Interviewer: The target is a DNA methyltransferase from Alphaproteobacteria, possibly just one domain of it: MFGFDIIHADPPWGFDNWSEKGEDRNPNQHYDTMPWDQIAALPVGELASGNCALFLWAIDPLLDRAFDVMRAWGFRYVTVAFTWAKLNPSGEGYAMGTGYYTRANPEICLLGVTGKMPRMDAGVRQLVVEPRREHSRKPDRIADDIVRLFGDRPRIELFARTARPGWAAWGNQVDKFEGASS

The starting minibinder is: DEEAERIFRRKVEPSVRKFESAGYEVDIRVLRARELPDGSVDAVFDLTVRENGETVFSQRRRLRVRR

The two are predicted to dock like this:
């Protein structure tokens, strides 16, 4: 009933439910997060047409679970579509994140497919070098790069907080009915 | 048109049930449904999905489904 050819998802990954029991921790924002197995249980595969590309953002500590989520949603992993190397907000220097081992920086977006999704543009680059922004917001160019890669197809953004022209949205605060819009 | 709407609703029912089983409320208002020469159904409908009474998706959709 949805028939989307492109799904772009930035789930609110729940990193560590166990750390809330008082172990030494790196402070972070756990509210509004969802454990990976609850993310996997969402019926995202029902949004897809018979030929669909999934762009799934992952976090490093749960990268192995991101593959499980992708499979549960009905997509086979193909490659890493994007690697976002984060600059400081000033644009000068690379951001230095937290970490129990190395200090984090890049965020990765996995590509999964169901059916066949031929490439429309051979020039879309994997490496994205952009400043980090508030609320872990991904670079806006990613949405444009996805359309370059696969063309002007029916597309949806999951866990969306605002509308993006040309994209359907699934997320909180989507309360406006657009039935009469041209 | 009335038979075309019934065909459309039958074809989308499995997807509706999956969303309902996941705790969503699904509302489909069919605006137009017609059978095409090849026997498929072309439907225009308003699709609203809610989670705990809050709208999480709302869009006018058009799909062709096979009989």
């Amino acid at each position: 009933m949805f028939g989307f050819d492109i799904i772009h998802a930035d789930p609110p990954w729940g990193f560590d439910n166990w750390s809330e029991k008082g172990e030494d921790r790196n402070p972070n924002q756990h509210y509004d997060t969802m454990p990976w197995d609850q993310i996997a249980a969402l019926p995202v595969g029902e949004l897809a047409s018979g030929n669909c590309a999934l762009f799934l953002w992952a976090i490093d500590p749960l990268l192995d679970r991101a593959f499980d989520v992708m499979r549960a949603w009905g997509f086979r992993y193909v490659t890493v579509a994007f690697t976002w190397a984060k600059l400081n907000p000033s644009g000068e220097g690379y951001a230095m994140g937290t970490g129990y081992y190395t200090r984090a920086n890049p965020e990765i977006c996995l590509l999964g497919v169901t059916g066949k999704m031929p490439r429309m543009d051979a020039g879309v680059r994997q490496l994205v070098v952009e400043p980090r922004r508030e609320h872990s917001r991904k670079p806006d160019r990613i949405a444009d790069d996805i359309v370059r890669l696969f063309g002007d197809r029916p597309r949806i953004e999951l866990f969306a907080r605002t509308a993006r022209p040309g994209w359907a949205a699934w997320g909180n605060q989507v309360d406006k009915f657009e039935g009469a819009s041209s | 048109d009335e038979e075309a709407e019934r065909i459309f609703r039958r074809k989308v029912e499995p997807s509706v049930r999956k969303f309902e089983s996941a705790g969503y409320e699904v509302d489909i208002r069919v605006l137009r449904a017609r059978e095409l020469p090849d026997g498929s159904v072309d439907a225009v409908f308003d699709l609203t999905v809610r989670e705990n009474g809050e709208t999480v998706f709302s869009q006018r959709r058009r799909l062709r489904v096979r009989r």

Designer: Every structure and outcome here is inferred from computed predictions, not measured.

Interviewer: The first mutant combines S15M, F19K, V56M and Q59Y. On the binder's helix, S15 hydrogen-bonds to target E46, and F19 lies against target M1, F2, P43, E46, L47 and W170. On its third strand, V56 pairs with the backbone of target G171, and Q59 grazes target F4 and A168. Is this worth keeping?

Designer: No, predicted binding falls sharply, and no reliable complex emerges. Burying a charged lysine in place of F19 is a plausible cause, though four simultaneous substitutions prevent a firm attribution.

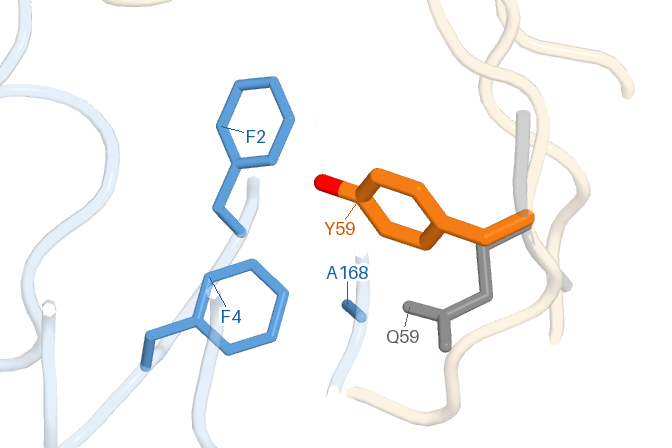
Q59Y, overlaid on the baseline pose near target F2, F4 and A168, with the old side chain gray, the new one orange and target residues blue. In every panel, a dashed line is a polar contact in that particular model; the text counts only contacts that most of the models share.

Interviewer: Next come K18T, V49W, F57W and Q59M. Binder K18 forms a salt bridge with target E46, V49 touches target W170, and F57 meets target F2, F4, I156 and W170. Do these make the binder less effective?

Designer: Yes, far less in the prediction, which cannot place it with confidence. Threonine gives up the salt bridge, and two tryptophans may crowd the surface around target W170.

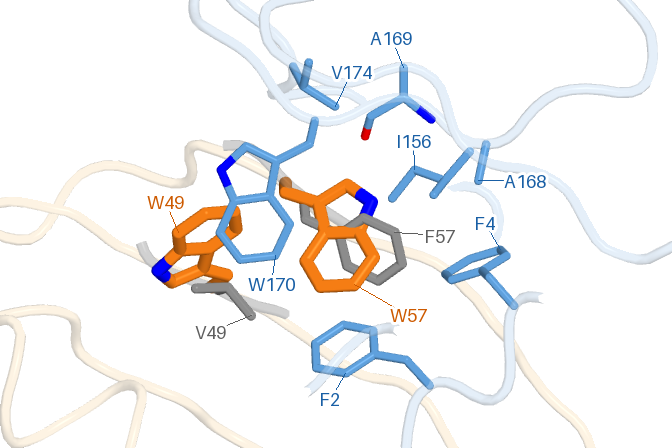
F57W and V49W, overlaid on the baseline pose near target F4, I156 and W170.

Interviewer: Binder Y24 sits in a loop against target L42, P43 and W170. Does Y24F favour binding or disfavour it?

Designer: It favours predicted binding and becomes the baseline. The ring keeps all three partners, and binder V12 gains contact with target F2. This nonpolar patch probably suits a ring without a hydroxyl, which is costly to shield from water.

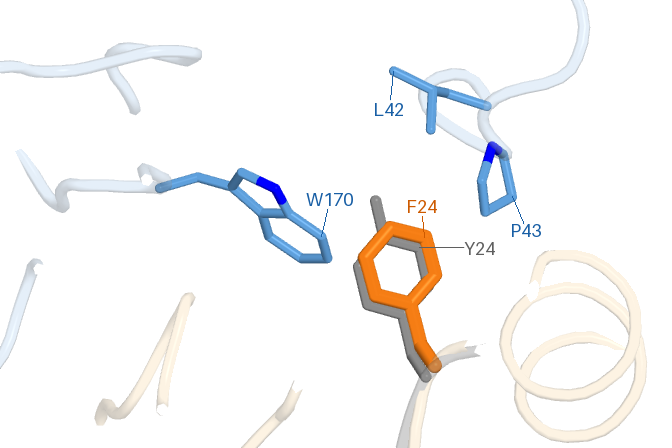
Y24F beside target L42, P43 and W170.

Interviewer: Binder R61, on the third strand, hydrogen-bonds to the backbone of target F2 and G3 and rests against target F4. Briefly: R61S and binding?

Designer: The prediction says it impairs it, so R61 stays. Serine makes no lasting contact, presumably because it is too short to reach that backbone.

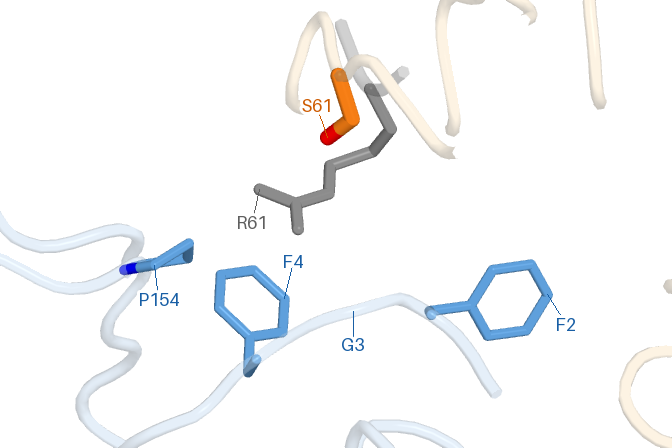
R61S near target F2, G3 and F4.

Interviewer: Consider V12A, K18Y, L47Y and F57L. Binder V12 touches target M1 and F2, K18 pairs with target E46, the binder's L47 meets target F2, and F57 covers target F4, I156 and W170. Would these be worth adopting?

Designer: No, computed binding is much poorer, with no dependable pose. The salt bridge is again removed, and the packing around target F2 is altered from two sides. Either could matter.

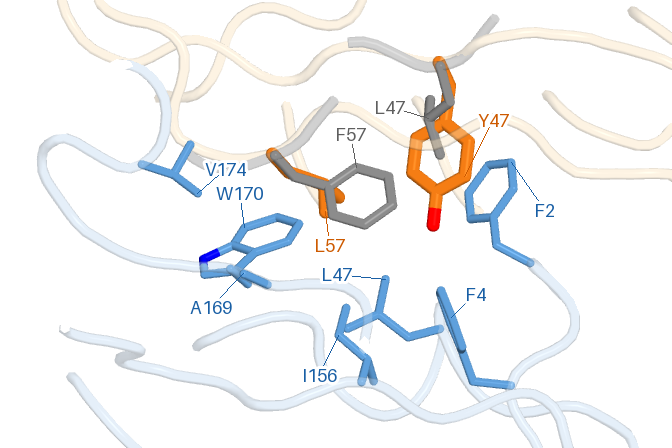
F57L and L47Y, overlaid on the baseline pose near target F2, I156 and W170.

Interviewer: What about F57L with E25A and R61K? Binder E25, on the first strand, has no regular target partner, while F57 and R61 have the contacts just described. Is the binder less effective?

Designer: No, it is predicted to be more effective, and all three enter the baseline. L57 keeps target I156 and W170 but releases F4. K61 preserves the backbone hydrogen bonds and the F4 contact, A25 stays off the interface, and binder Q59 now settles against target A168. Leucine may let the strand sit more snugly, but no substitution can be credited separately.

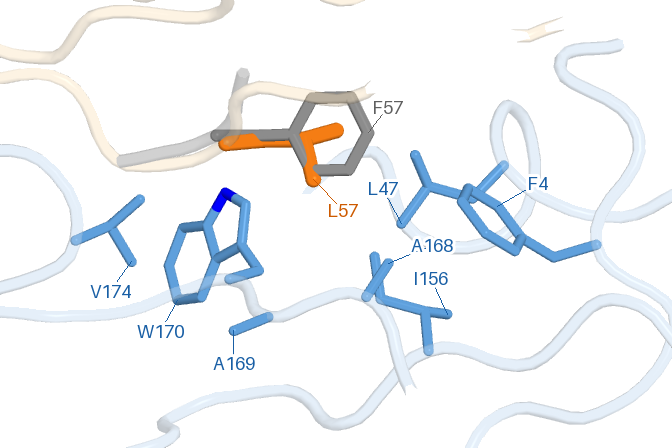
F57L among target F4, I156, A168 and W170.

Interviewer: Binder K11, on the helix, only brushes target M1. Does K11R help or hinder?

Designer: Neither, it seems: predicted binding is about level, and the baseline stands. Arginine brushes M1 just as lightly, so this looks like a peripheral position.

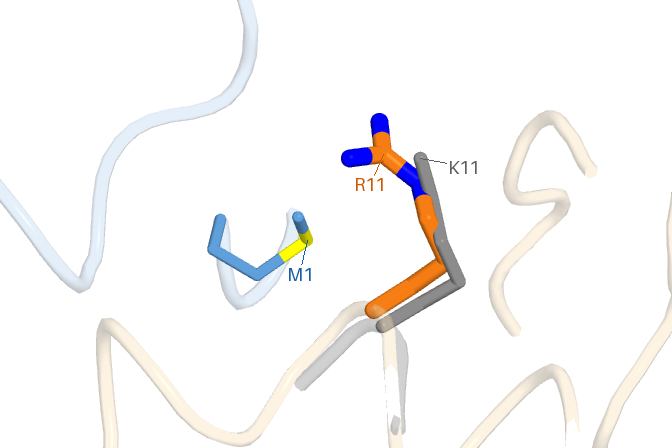
K11R near target M1.

Interviewer: Now V16I, K18D, F45Y and L57V. Binder V16 grazes target F2, F45 on the second strand presses against it, K18 pairs with target E46, and L57 contacts target I156 and W170. The effect on binding?

Designer: Severely impaired in the prediction, with no convincing placement. Aspartate would put a negative charge beside target E46, and valine may not reach as far as leucine, though neither is tested alone.

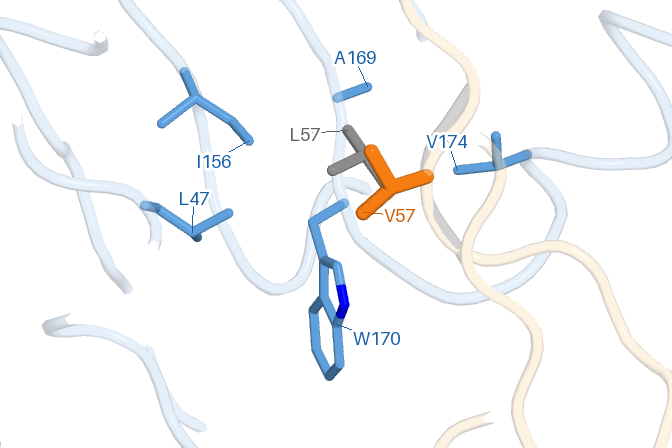
L57V, overlaid on the baseline pose near target I156 and W170.

Interviewer: Take K18N by itself, changing the binder's salt-bridge partner for target E46. Is that worth keeping?

Designer: No, expected binding drops steeply, and the complex becomes uncertain. Asparagine is polar but short and neutral, so the interface probably needs length and positive charge here. That could also help explain the earlier mutants that lose K18.

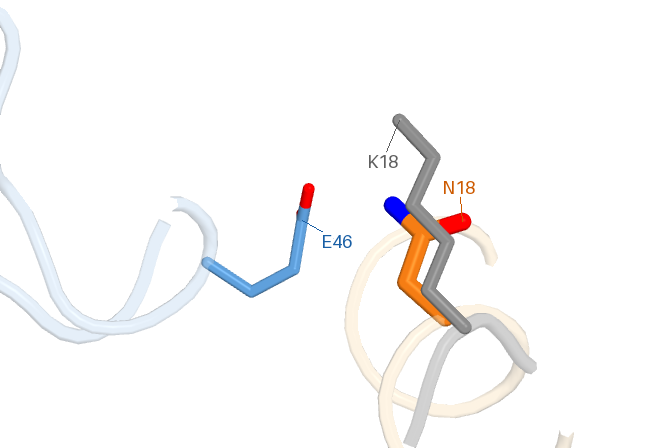
K18N, overlaid on the baseline pose beside target E46.

Interviewer: In this baseline, binder F19 nestles among target F2, P43, E46 and L47. Does F19L make it less effective?

Designer: Yes, the predicted loss is large, and no trustworthy pose remains. Leucine is still hydrophobic, so the site likely needs the size and flat face of the ring as well.

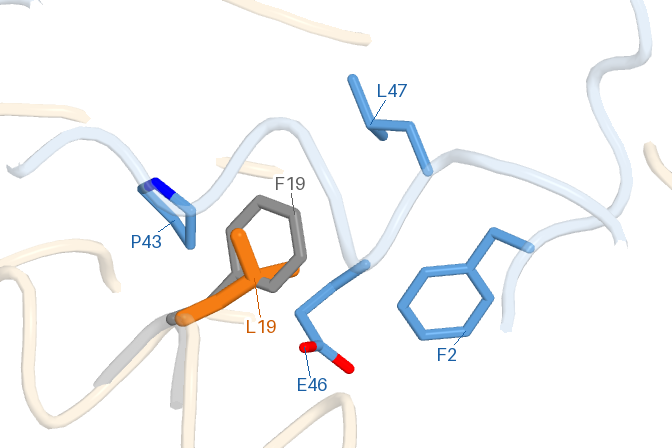
F19L, overlaid on the baseline pose among target F2, P43, E46 and L47.

Interviewer: Back at binder K18, opposite target E46, does K18R favour or disfavour binding?

Designer: Neither, by the prediction, so lysine stays. Arginine retains both the packing and the salt bridge, supporting the idea that either long, positive side chain serves.

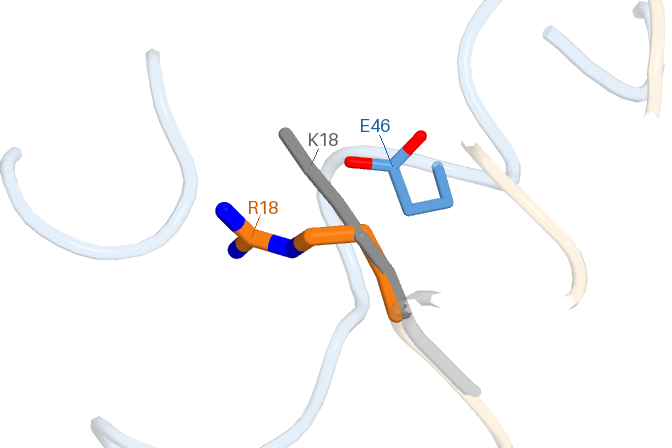
K18R beside target E46.

Interviewer: On the third strand, take T55N, L57A, K61F and L63I. Binder T55 hydrogen-bonds to target D175, L57 meets target I156 and W170, K61 holds the backbone of target F2 and G3, and L63 touches target F2. What happens to binding?

Designer: It is predicted to weaken greatly, and the binder docks differently. N55 loses its partner, and A57 only skims target L42 and P43. F61 lies against target F2, L47, I156 and W170, while I63 meets target M1, F2, F4 and A168. These hydrophobic contacts apparently cannot replace the original hydrogen bonds and leucine packing.

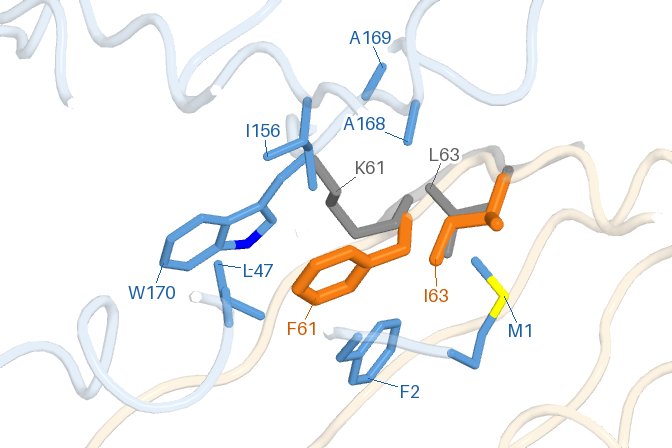
K61F and L63I near target F2, I156 and W170, with the earlier binder overlaid on the mutant's pose.

Interviewer: Next are K18E, F24M, S58V and K61R. Binder K18 pairs with target E46, F24 covers target L42, P43 and W170, S58 hydrogen-bonds to target E178, and K61 to the target backbone. Worth adopting?

Designer: No, modelled binding is far worse, without a credible pose. Reversing the charge facing target E46 is the likeliest cause. Arginine at 61 is less suspect, since it makes the same hydrogen bonds in an earlier baseline.

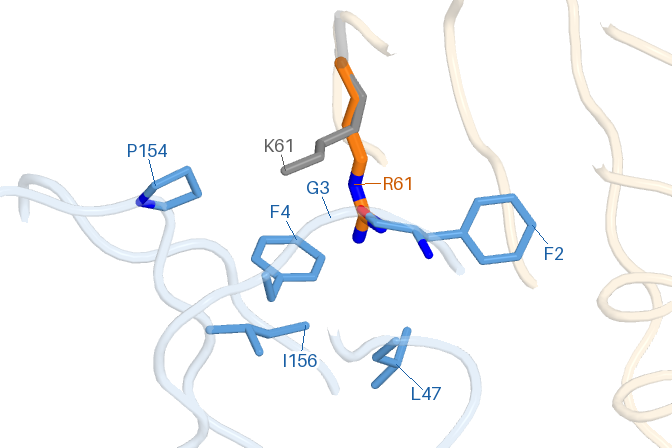
K61R, overlaid on the baseline pose near target F2, G3 and F4.

Interviewer: Then S15Y, K18I, F19H and L47M. Binder S15 touches target M1 and F2 and hydrogen-bonds to E46, the salt-bridge partner of K18. F19 and the binder's L47 both meet target F2. Is binding less effective?

Designer: Yes, much less in the prediction, which finds no secure arrangement. K18 and F19 are each sensitive alone, and both change here, so we learn little about the other two positions.

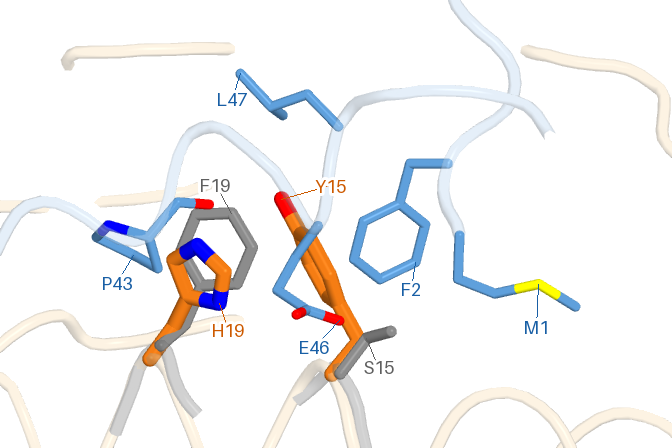
F19H and S15Y, overlaid on the baseline pose near target F2, P43 and E46.

Interviewer: How about S15R, K61S, L63M and V65M? Binder S15 and K61 supply the hydrogen bonds we have discussed, L63 touches target F2, and V65 touches target M1. Favourable or unfavourable?

Designer: Strongly unfavourable, as computed. R15 touches target F2 and E46 but loses the hydrogen bond, and S61 again has no stable partner. M63 contacts target M1 and F2, M65 scarcely reaches M1, and binder V12 loses both. The missing hydrogen bonds probably contribute, and arginine's bulk may displace the helix.

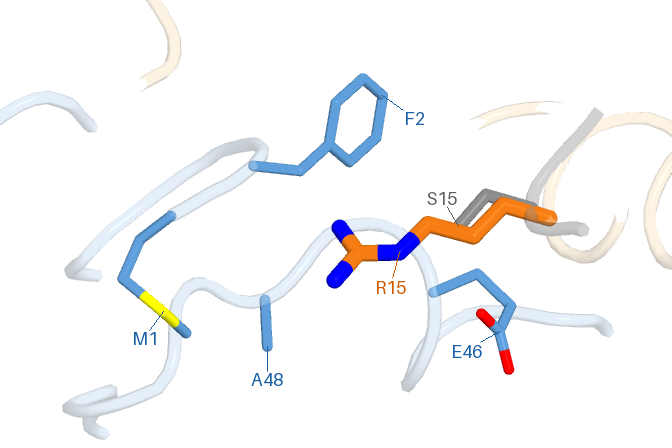
S15R near target M1, F2 and E46.

Interviewer: Now K18R, L57F and Q59L, where binder K18 pairs with target E46, L57 meets target I156 and W170, and Q59 rests on target A168. And binding?

Designer: Predicted to suffer badly. R18 keeps the salt bridge, F57 adds target F4, and L59 trades target A168 for F4. The contacts do not readily explain the loss. Since K18R is neutral alone and earlier baselines carry F57, suspicion falls on Q59L or the combination.

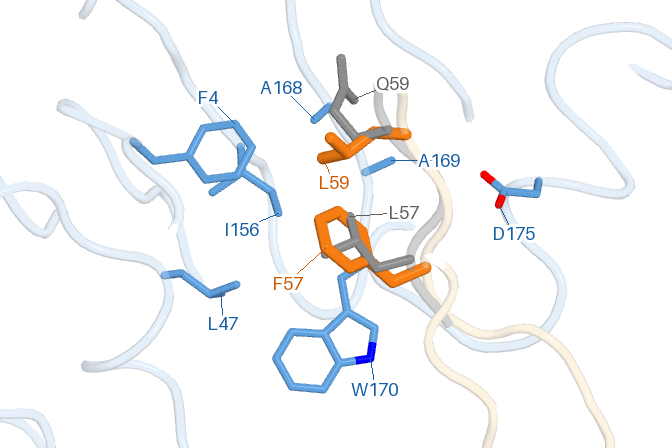
L57F and Q59L near target F4, I156, A168 and W170.

Interviewer: Suppose Q59L comes with F24W and S58N. Binder F24 lies on target L42, P43 and W170, S58 bonds to target E178, and Q59 meets target A168. Is that one to keep?

Designer: No, predicted binding declines heavily. W24 keeps its three partners, but N58 loses the hydrogen bond and just grazes target V174 and D175. L59 again switches to target F4, and binder L57 loses target I156. The recurrence suggests that leucine at 59 seats the strand poorly, without proving it.

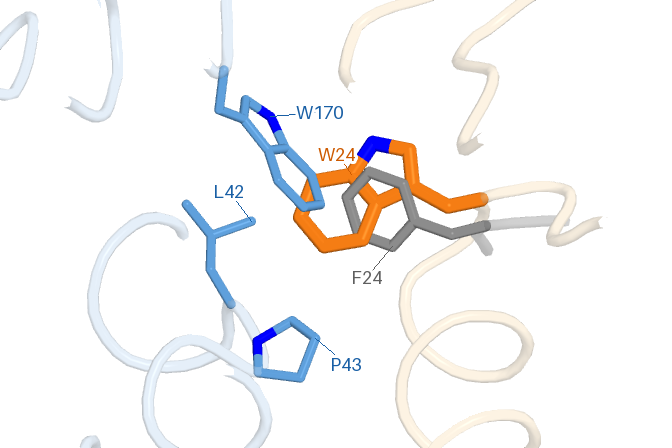
F24W beside target L42, P43 and W170.

Interviewer: Consider K11R, E35D, V49I and Q59E. Binder K11 brushes target M1, and Q59 rests on target A168. In this baseline, neither E35 on the first strand nor V49 on the second has a steady target contact. Is the binder less effective?

Designer: No, more effective in the prediction, and all four are carried forward. I49 reaches target W170, E59 keeps target A168, and R11 and D35 make no consistent contact. Isoleucine's extra carbon may fill a gap, while glutamate preserves glutamine's shape, but neither is tested separately.

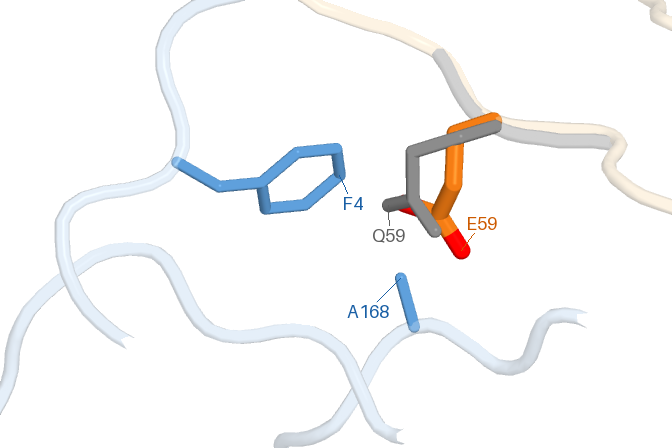
Q59E near target F4 and A168.

Interviewer: Which design comes out best overall?

Designer: That one, predicted to bind far better than the start, with a confidently modelled interface. It carries K11R, Y24F, E25A, E35D, V49I, F57L, Q59E and R61K: DEEAERIFRRRVEPSVRKFESAGFAVDIRVLRARDLPDGSVDAVFDLTIRENGETVLSERKRLRVRR

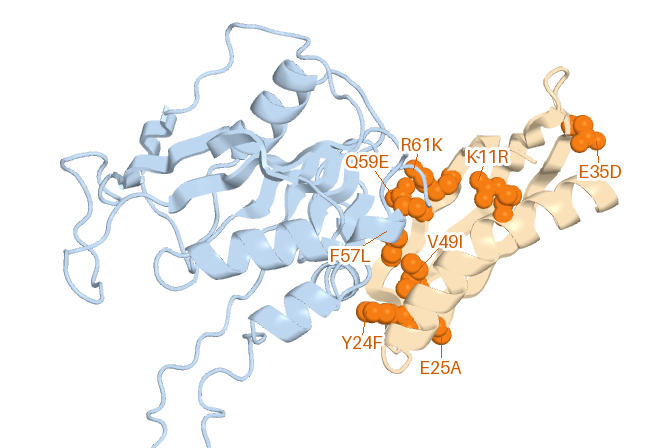
The final complex, with the target pale blue, the binder pale orange and side chains that differ from the start as orange spheres.

Interviewer: So what does this target want from a binder?

Designer: The predictions favour two adjoining hydrophobic patches secured by polar contacts. Target F2 is surrounded by binder V12, F19, I28, F45, L47 and L63, with the ring at 19 especially important. Target W170 takes binder F24, I49, V56 and L57, with phenylalanine preferred over tyrosine at 24.

Target E46 calls for lysine or arginine at binder position 18, alongside a hydrogen bond from S15. The backbone of target F2 and G3 wants a long hydrogen-bond donor at 61, again lysine or arginine, and binder V56 pairs its backbone with target G171. Position 59 appears to suit glutamine or glutamate, though that evidence comes only from combined substitutions.

The predictions argue against removing the positive charge at 18, replacing the ring at 19 or shortening 61 to serine. More tentatively, they discourage bulk at 15 and hydrophobic replacements at 59.